Mutating a minibinder against a Curtobacterium DUF4265 domain-containing protein

The binder covered a surface of the Curtobacterium DUF4265 domain-containing protein made mostly of strands and loops. The strands presented a tryptophan and a methionine, with acidic side chains and accessible backbone groups nearby. All structures and binding effects described here were predicted by computation, not measured.

Target sequence: MSEYRQHPSRTAEWAGSSLVPTQSASDADTEVWFALPSDSGDVFWEALNAKTIGPDLVQVRAVPAWVYGVNYDDTVATVRSAEGSLVATSVSEHGNQATFRLWLGEDPDLAAAWRSIAGRYAQRGCLVDVISENLIALSCPVENAPLIRDLLIHEEQATALMWEDGTPASSVR

Starting binder, 65 residues in four helices: SAEHYVKALRRFLKKHPNVKGREPIKSIIEKLEKAETGKEIYKYLKMIHFILKAQGINLFKIILR

In silico complex, binder last:
Amino acid sequence: MSEYRQHPSRTAEWAGSSLVPTQSASDADTEVWFALPSDSGDVFWEALNAKTIGPDLVQVRAVPAWVYGVNYDDTVATVRSAEGSLVATSVSEHGNQATFRLWLGEDPDLAAAWRSIAGRYAQRGCLVDVISENLIALSCPVENAPLIRDLLIHEEQATALMWEDGTPASSVR
Amino acid sequence: SAEHYVKALRRFLKKHPNVKGREPIKSIIEKLEKAETGKEIYKYLKMIHFILKAQGINLFKIILR
């Protein structure tokens, strides 16, 4: 049996004084499933909210937490599984978004600060998906990615926060 | 708990014999295996993270799958 990673697909943005649901994600009408590569032999899946834009084509409407090379607003080709689920086969067009993930890990002080951390990046123009108190996914226009990366580098040095760039597909393990 | 991190890291080292810093990483994994708090676990994972990051290896792909 395949395992899956629960993704709430609750993308948020900054609205002056608080995080609010992202308006651009409100048109999501389905889920698309991504297979996550694994060296362990287990099969893991990530399901993301998406907008149907054609019979075999969806547009991503959540910030990916685990898959690499798939970003918010990407156009994704799909096939329907025997069970009726939409399964991603490829990214047909990128939506000009970069993806970062912040892992707060097992540290209770960082986990307790997750709202503040998510808020800071949202205030900088990131879309935010809070996967859990331990894992925050960020999306920003690719033109803003250098700034967000610089902020993450600084924060990593200052606060022990770990992060990654999820934008490009990567073969390194 | 630290057990799933330890298992993933040891599997990674076995599959990638050319990783630099193998002895420091193995030493930190032993400490990680004995860690009793989430703060200790995170500390040791961060130490491994920087060793791997310096050579372009992404810890997230190893432990967060």

Each variant carried one binder mutation and was compared with the reference, the best design up to that point.

1. Y42K replaced a helix 3 tyrosine that lay against target Trp103, Leu110, Met162 and their neighbors and hydrogen-bonded to the target backbone. The mutation was predicted to impair binding severely. No reliable pose emerged, but lysine may have been too slender to fill the ring's place.

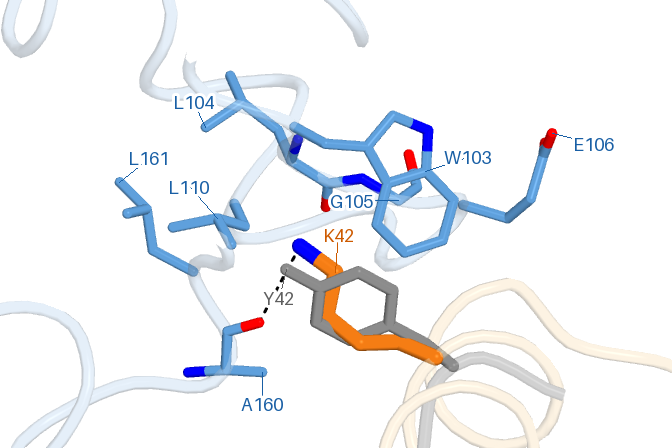
Y42K, with the old side chain in gray, the new one in orange and target residues, including Trp103, Leu110 and Ala160, in blue. These views use one predicted model apiece and draw its polar contacts as dashes; only those that persist from model to model count as bonds in the text.

2. Y5Q changed a helix 1 tyrosine that touched target Trp103 and hydrogen-bonded to Glu106. It was computed to be unfavorable. The binder could not be placed with confidence; glutamine can form hydrogen bonds, so lost aromatic packing was a plausible cause.

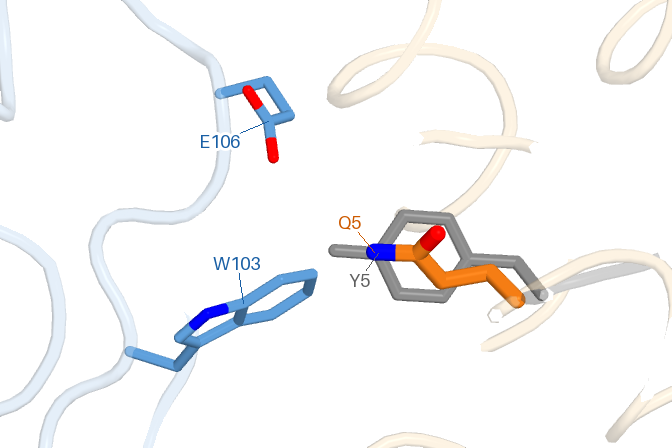
Y5Q beside target Trp103 and Glu106.

3. L64M altered a helix 4 leucine that rested on target Trp103 and hydrogen-bonded through its backbone to Trp66. The prediction was neutral, and leucine stayed. Methionine touched target Trp103 and Leu135, with its backbone bonded to Arg5, suggesting that a flexible hydrophobic chain could do the same job.

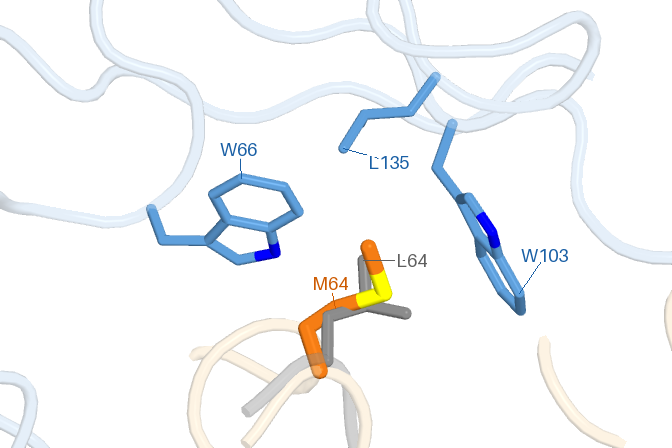
L64M with target Trp66, Trp103 and Leu135.

4. F60M removed a helix 4 ring lying against target Arg101, Trp103, Met162, Trp163 and Glu164. Predicted binding hardly changed, and the reference stood. Methionine reached all of these except Arg101, so hydrophobic coverage seemed to matter more than aromaticity.

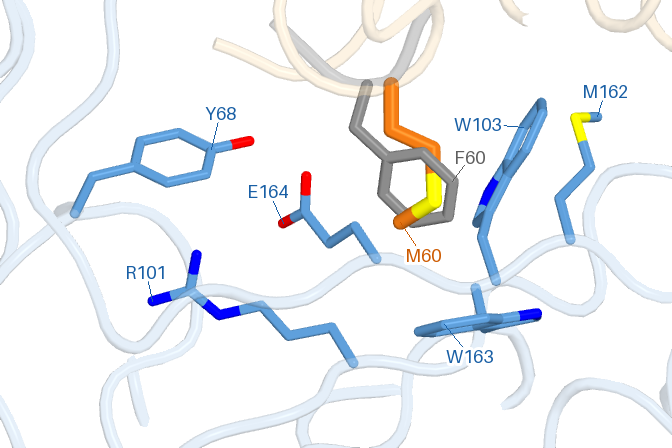
F60M among target Arg101, Trp103, Met162, Trp163 and Glu164.

5. K46F replaced a helix 3 lysine that lay along target Ala160 and Met162 and hydrogen-bonded to the Glu156 backbone. This was predicted to be strongly deleterious. The resulting pose was uncertain, although the inability of a phenyl ring to donate that hydrogen bond offered one explanation.

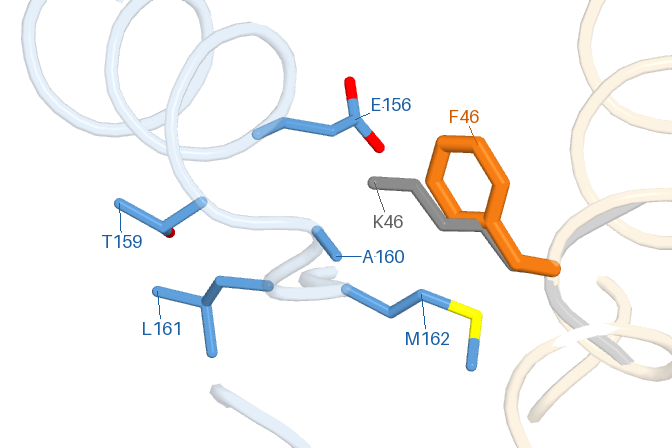
K46F, laid onto the earlier design's pose, with target Glu156, Ala160 and Met162.

6. R11K shortened a helix 1 side chain in contact with target Ser40. It was computed to be neutral and was not kept. Lysine only grazed Ser40, and binder Lys15 and Lys61 lost hydrogen bonds, which suggested that these contacts contributed little.

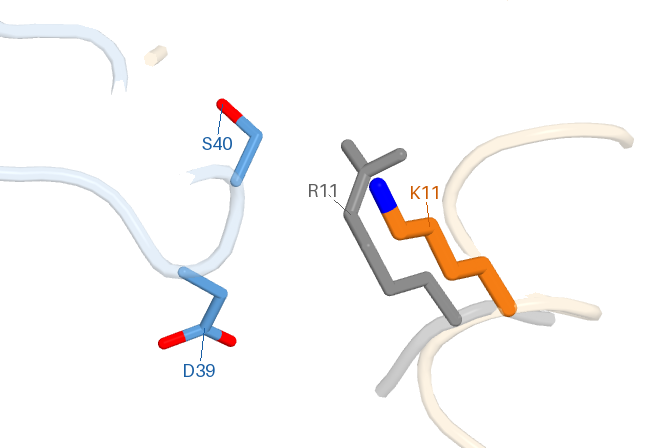
R11K near target Asp39 and Ser40.

7. K61E reversed the charge of a helix 4 residue that touched target Tyr68 and hydrogen-bonded to Ser170. With binding predicted to be about the same, lysine remained. Glutamate kept both partners and added bonds to target Ser171 and Val172, perhaps offset by bonds lost at binder Lys15 and Tyr42.

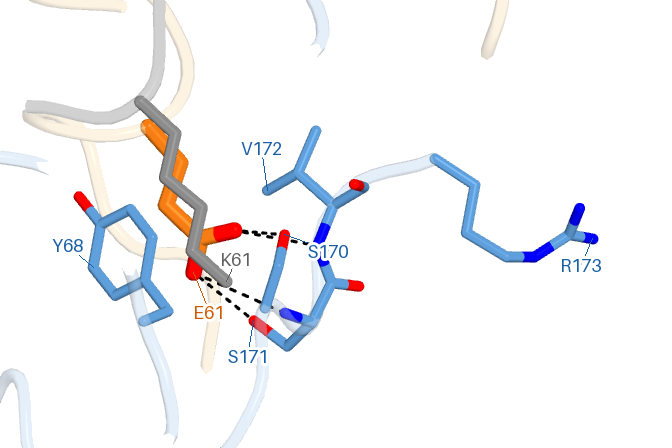
K61E with target Tyr68, Ser170, Ser171 and Val172.

8. I63F enlarged a helix 4 residue that leaned on target Trp103. The change was predicted to impair binding. Without a dependable pose, crowding by the larger ring could only be suspected.

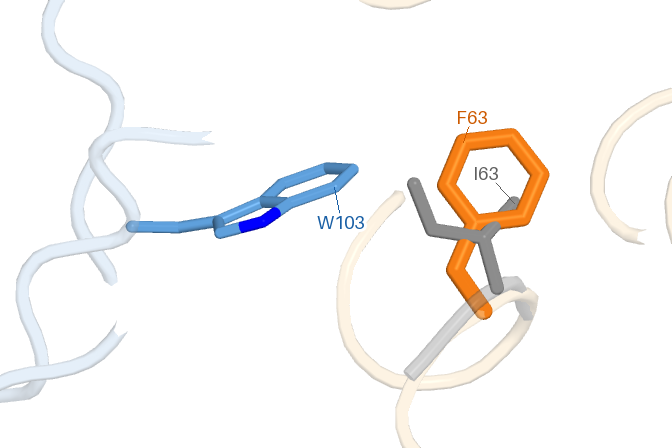
I63F next to target Trp103.

9. R65Y replaced the C-terminal arginine, which touched target Pro37, bonded to its backbone and used its own backbone to bond to target Arg5. The mutation was computed to be highly favorable, and this variant became the reference. Tyrosine kept the Arg5 bond, settled against target Leu36, Trp66 and Tyr68, and hydrogen-bonded to the Trp66 backbone. This largely aromatic patch probably suited a ring better than a charged chain.

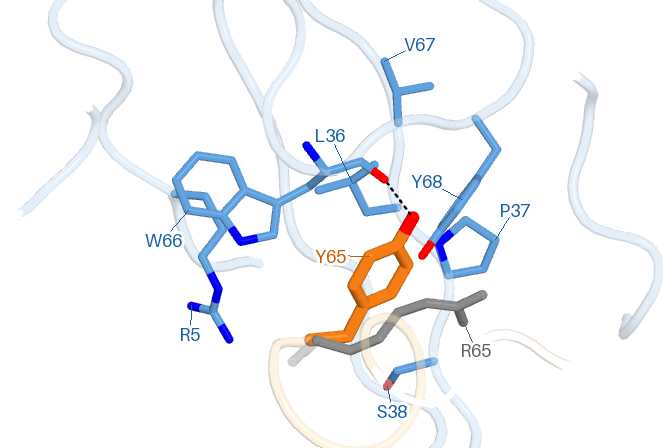
R65Y among target Arg5, Leu36, Pro37, Trp66 and Tyr68.

10. H49Y changed a helix 3 histidine that, in the new reference, touched target Met162 and bonded to the Trp163 backbone. Binding was predicted to be greatly impaired. Tyrosine retained both contacts and added a bond to target Glu156, so the local contacts did not explain the result. Losses at binder Lys15, Gly56 and Ile57 hinted that the larger ring had shifted the binder.

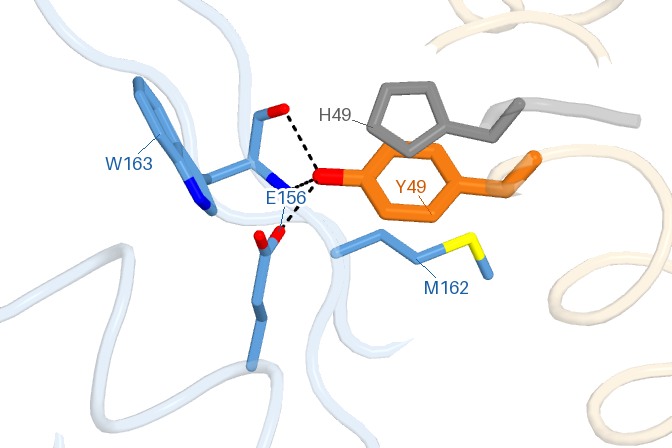
H49Y with target Glu156, Met162 and Trp163.

11. L64F put a ring in place of the leucine on target Trp103, whose backbone now bonded to target Arg5. It was computed to be very unfavorable. Phenylalanine kept these contacts and reached target Trp66, but binder Lys46 and His49 each lost a hydrogen bond. Since methionine had been tolerated, rigid bulk was the likely problem.

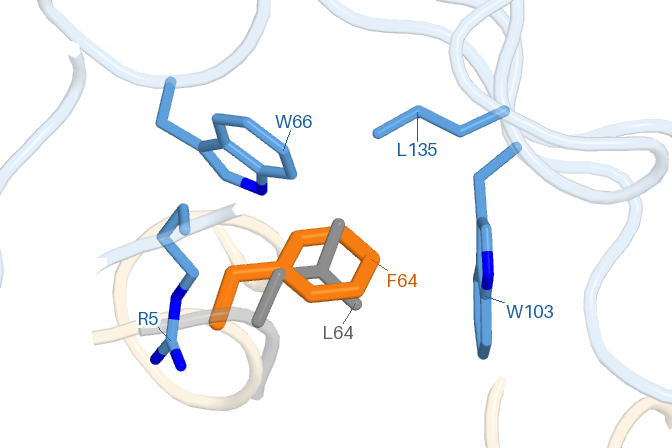
L64F with target Arg5, Trp66, Trp103 and Leu135.

12. I41G removed a helix 3 side chain that rested against target Glu106. The predicted effect was strongly deleterious. Glycine made no consistent contact, and binder Tyr5 also lost its hold on Glu106. Isoleucine may have supported this neighborhood, and glycine also tends to destabilize helices.

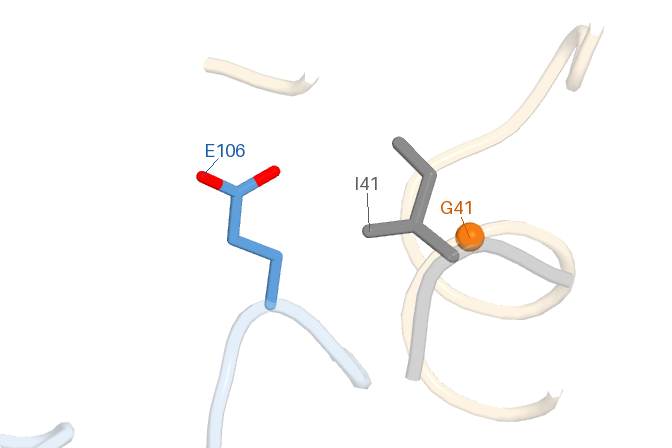
I41G beside target Glu106.

13. N58R lengthened a loop residue that touched target Tyr68 and hydrogen-bonded to Glu164. It was predicted to improve binding and joined R65Y in the reference. Arginine lay against target Tyr68 and Ser171 and bonded to the backbone of Asp165, Pro168 and Ala169. Its reach and multiple donors probably suited the carbonyls of this target loop.

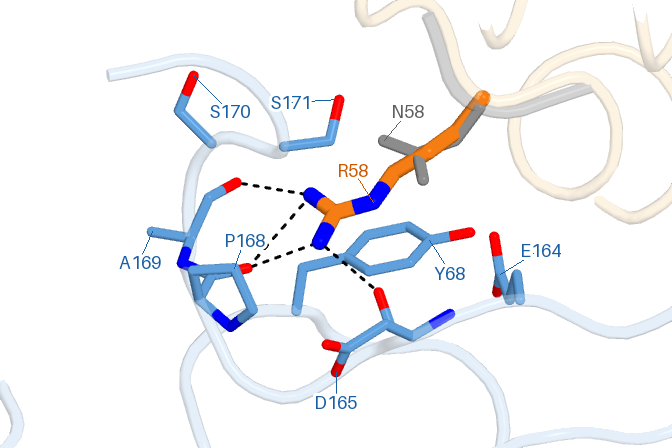
N58R with target Tyr68, Glu164, Asp165, Pro168, Ala169 and Ser171.

14. F50R exchanged a helix 3 phenylalanine in contact with target Glu156. The exchange was predicted to be neutral and was not carried forward. Despite its opposite charge, arginine formed no lasting contact with Glu156 or the rest of the target. Either the ring contributed little or new contacts from binder Lys53 and Arg58 compensated.

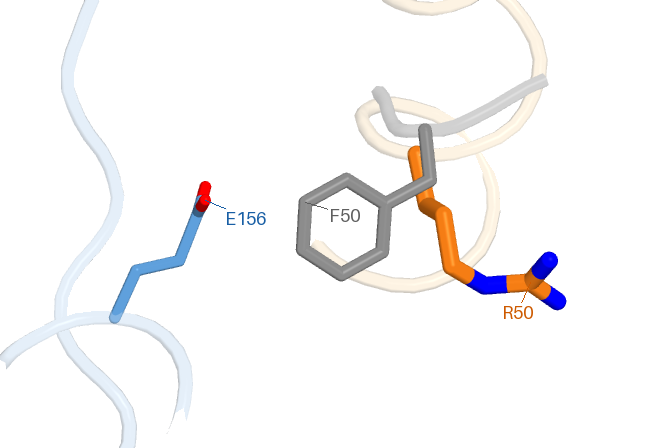
F50R near target Glu156.

15. Y42R replaced the tyrosine that nestled among target Trp103 to Asp107, Leu110, Ala160 and Met162 and bonded to the backbone of Trp103 and Met162. Computed binding was essentially unchanged, so tyrosine stayed. Arginine preserved most of the packing and bonded to the backbone of target Trp103, Gly105 and Ala160. Its flat guanidinium group may have imitated the ring as lysine could not, although lysine was tried in an earlier reference.

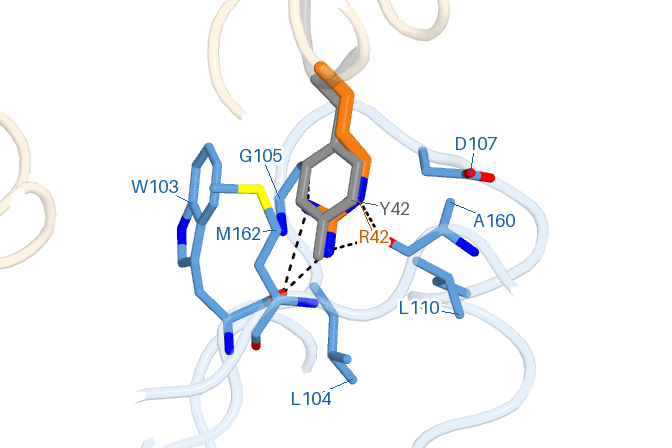
Y42R among target Trp103, Gly105, Leu110, Ala160 and Met162.

16. L59G stripped the side chain from a helix 4 leucine that only brushed target Met162. This was computed to be highly unfavorable. Glycine gained a backbone bond to target Glu164, while binder Tyr65 lost contact with target Tyr68. These small changes did not readily explain the outcome; leucine more likely supported the binder's own fold.

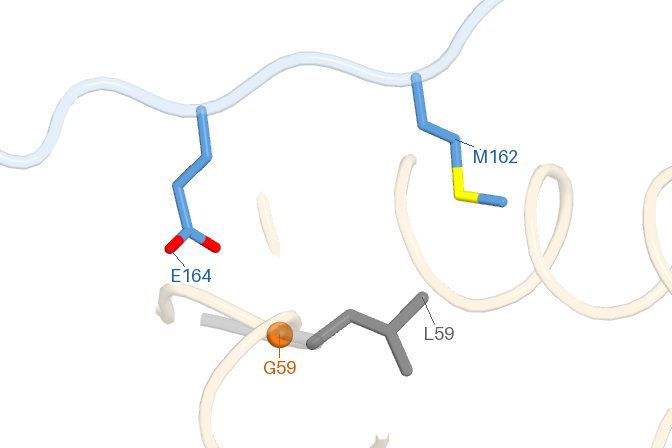
L59G with target Met162 and Glu164.

The best design overall was variant 13, which carried R65Y and N58R. It was predicted to bind far better than the starting binder, and its interface was modelled with confidence.

Final binder: SAEHYVKALRRFLKKHPNVKGREPIKSIIEKLEKAETGKEIYKYLKMIHFILKAQGIRLFKIILY

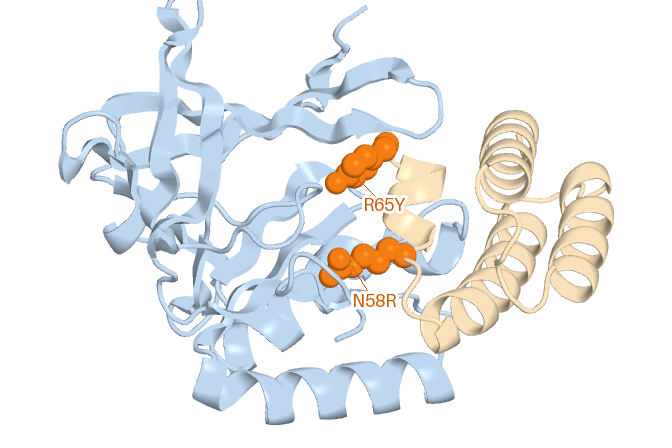
The final complex, with the target in pale blue, the binder in pale orange and the changed side chains, Arg58 and Tyr65, as orange spheres.

The predictions favored a binder that covered target Trp103 and Met162 and offered hydrogen bonds to the surrounding backbone. On the binder, that meant tyrosine at position 5, a flat hydrogen-bond donor at 42 (tyrosine or arginine), lysine at 46, histidine at 49, and fitting hydrophobic residues at 60 (phenylalanine or methionine), 63 (isoleucine) and 64 (leucine or methionine). The predicted gains came from tyrosine at 65, on the aromatic patch, and arginine at 58, reaching the target's loop backbone. Positions 11, 50 and 61 each tolerated the one alternative tried. The predictions argued against lysine at 42, glutamine at 5, phenylalanine at 46, 63 or 64, tyrosine at 49, and glycine at helical positions 41 and 59, even though the side chains at those two touched little of the target.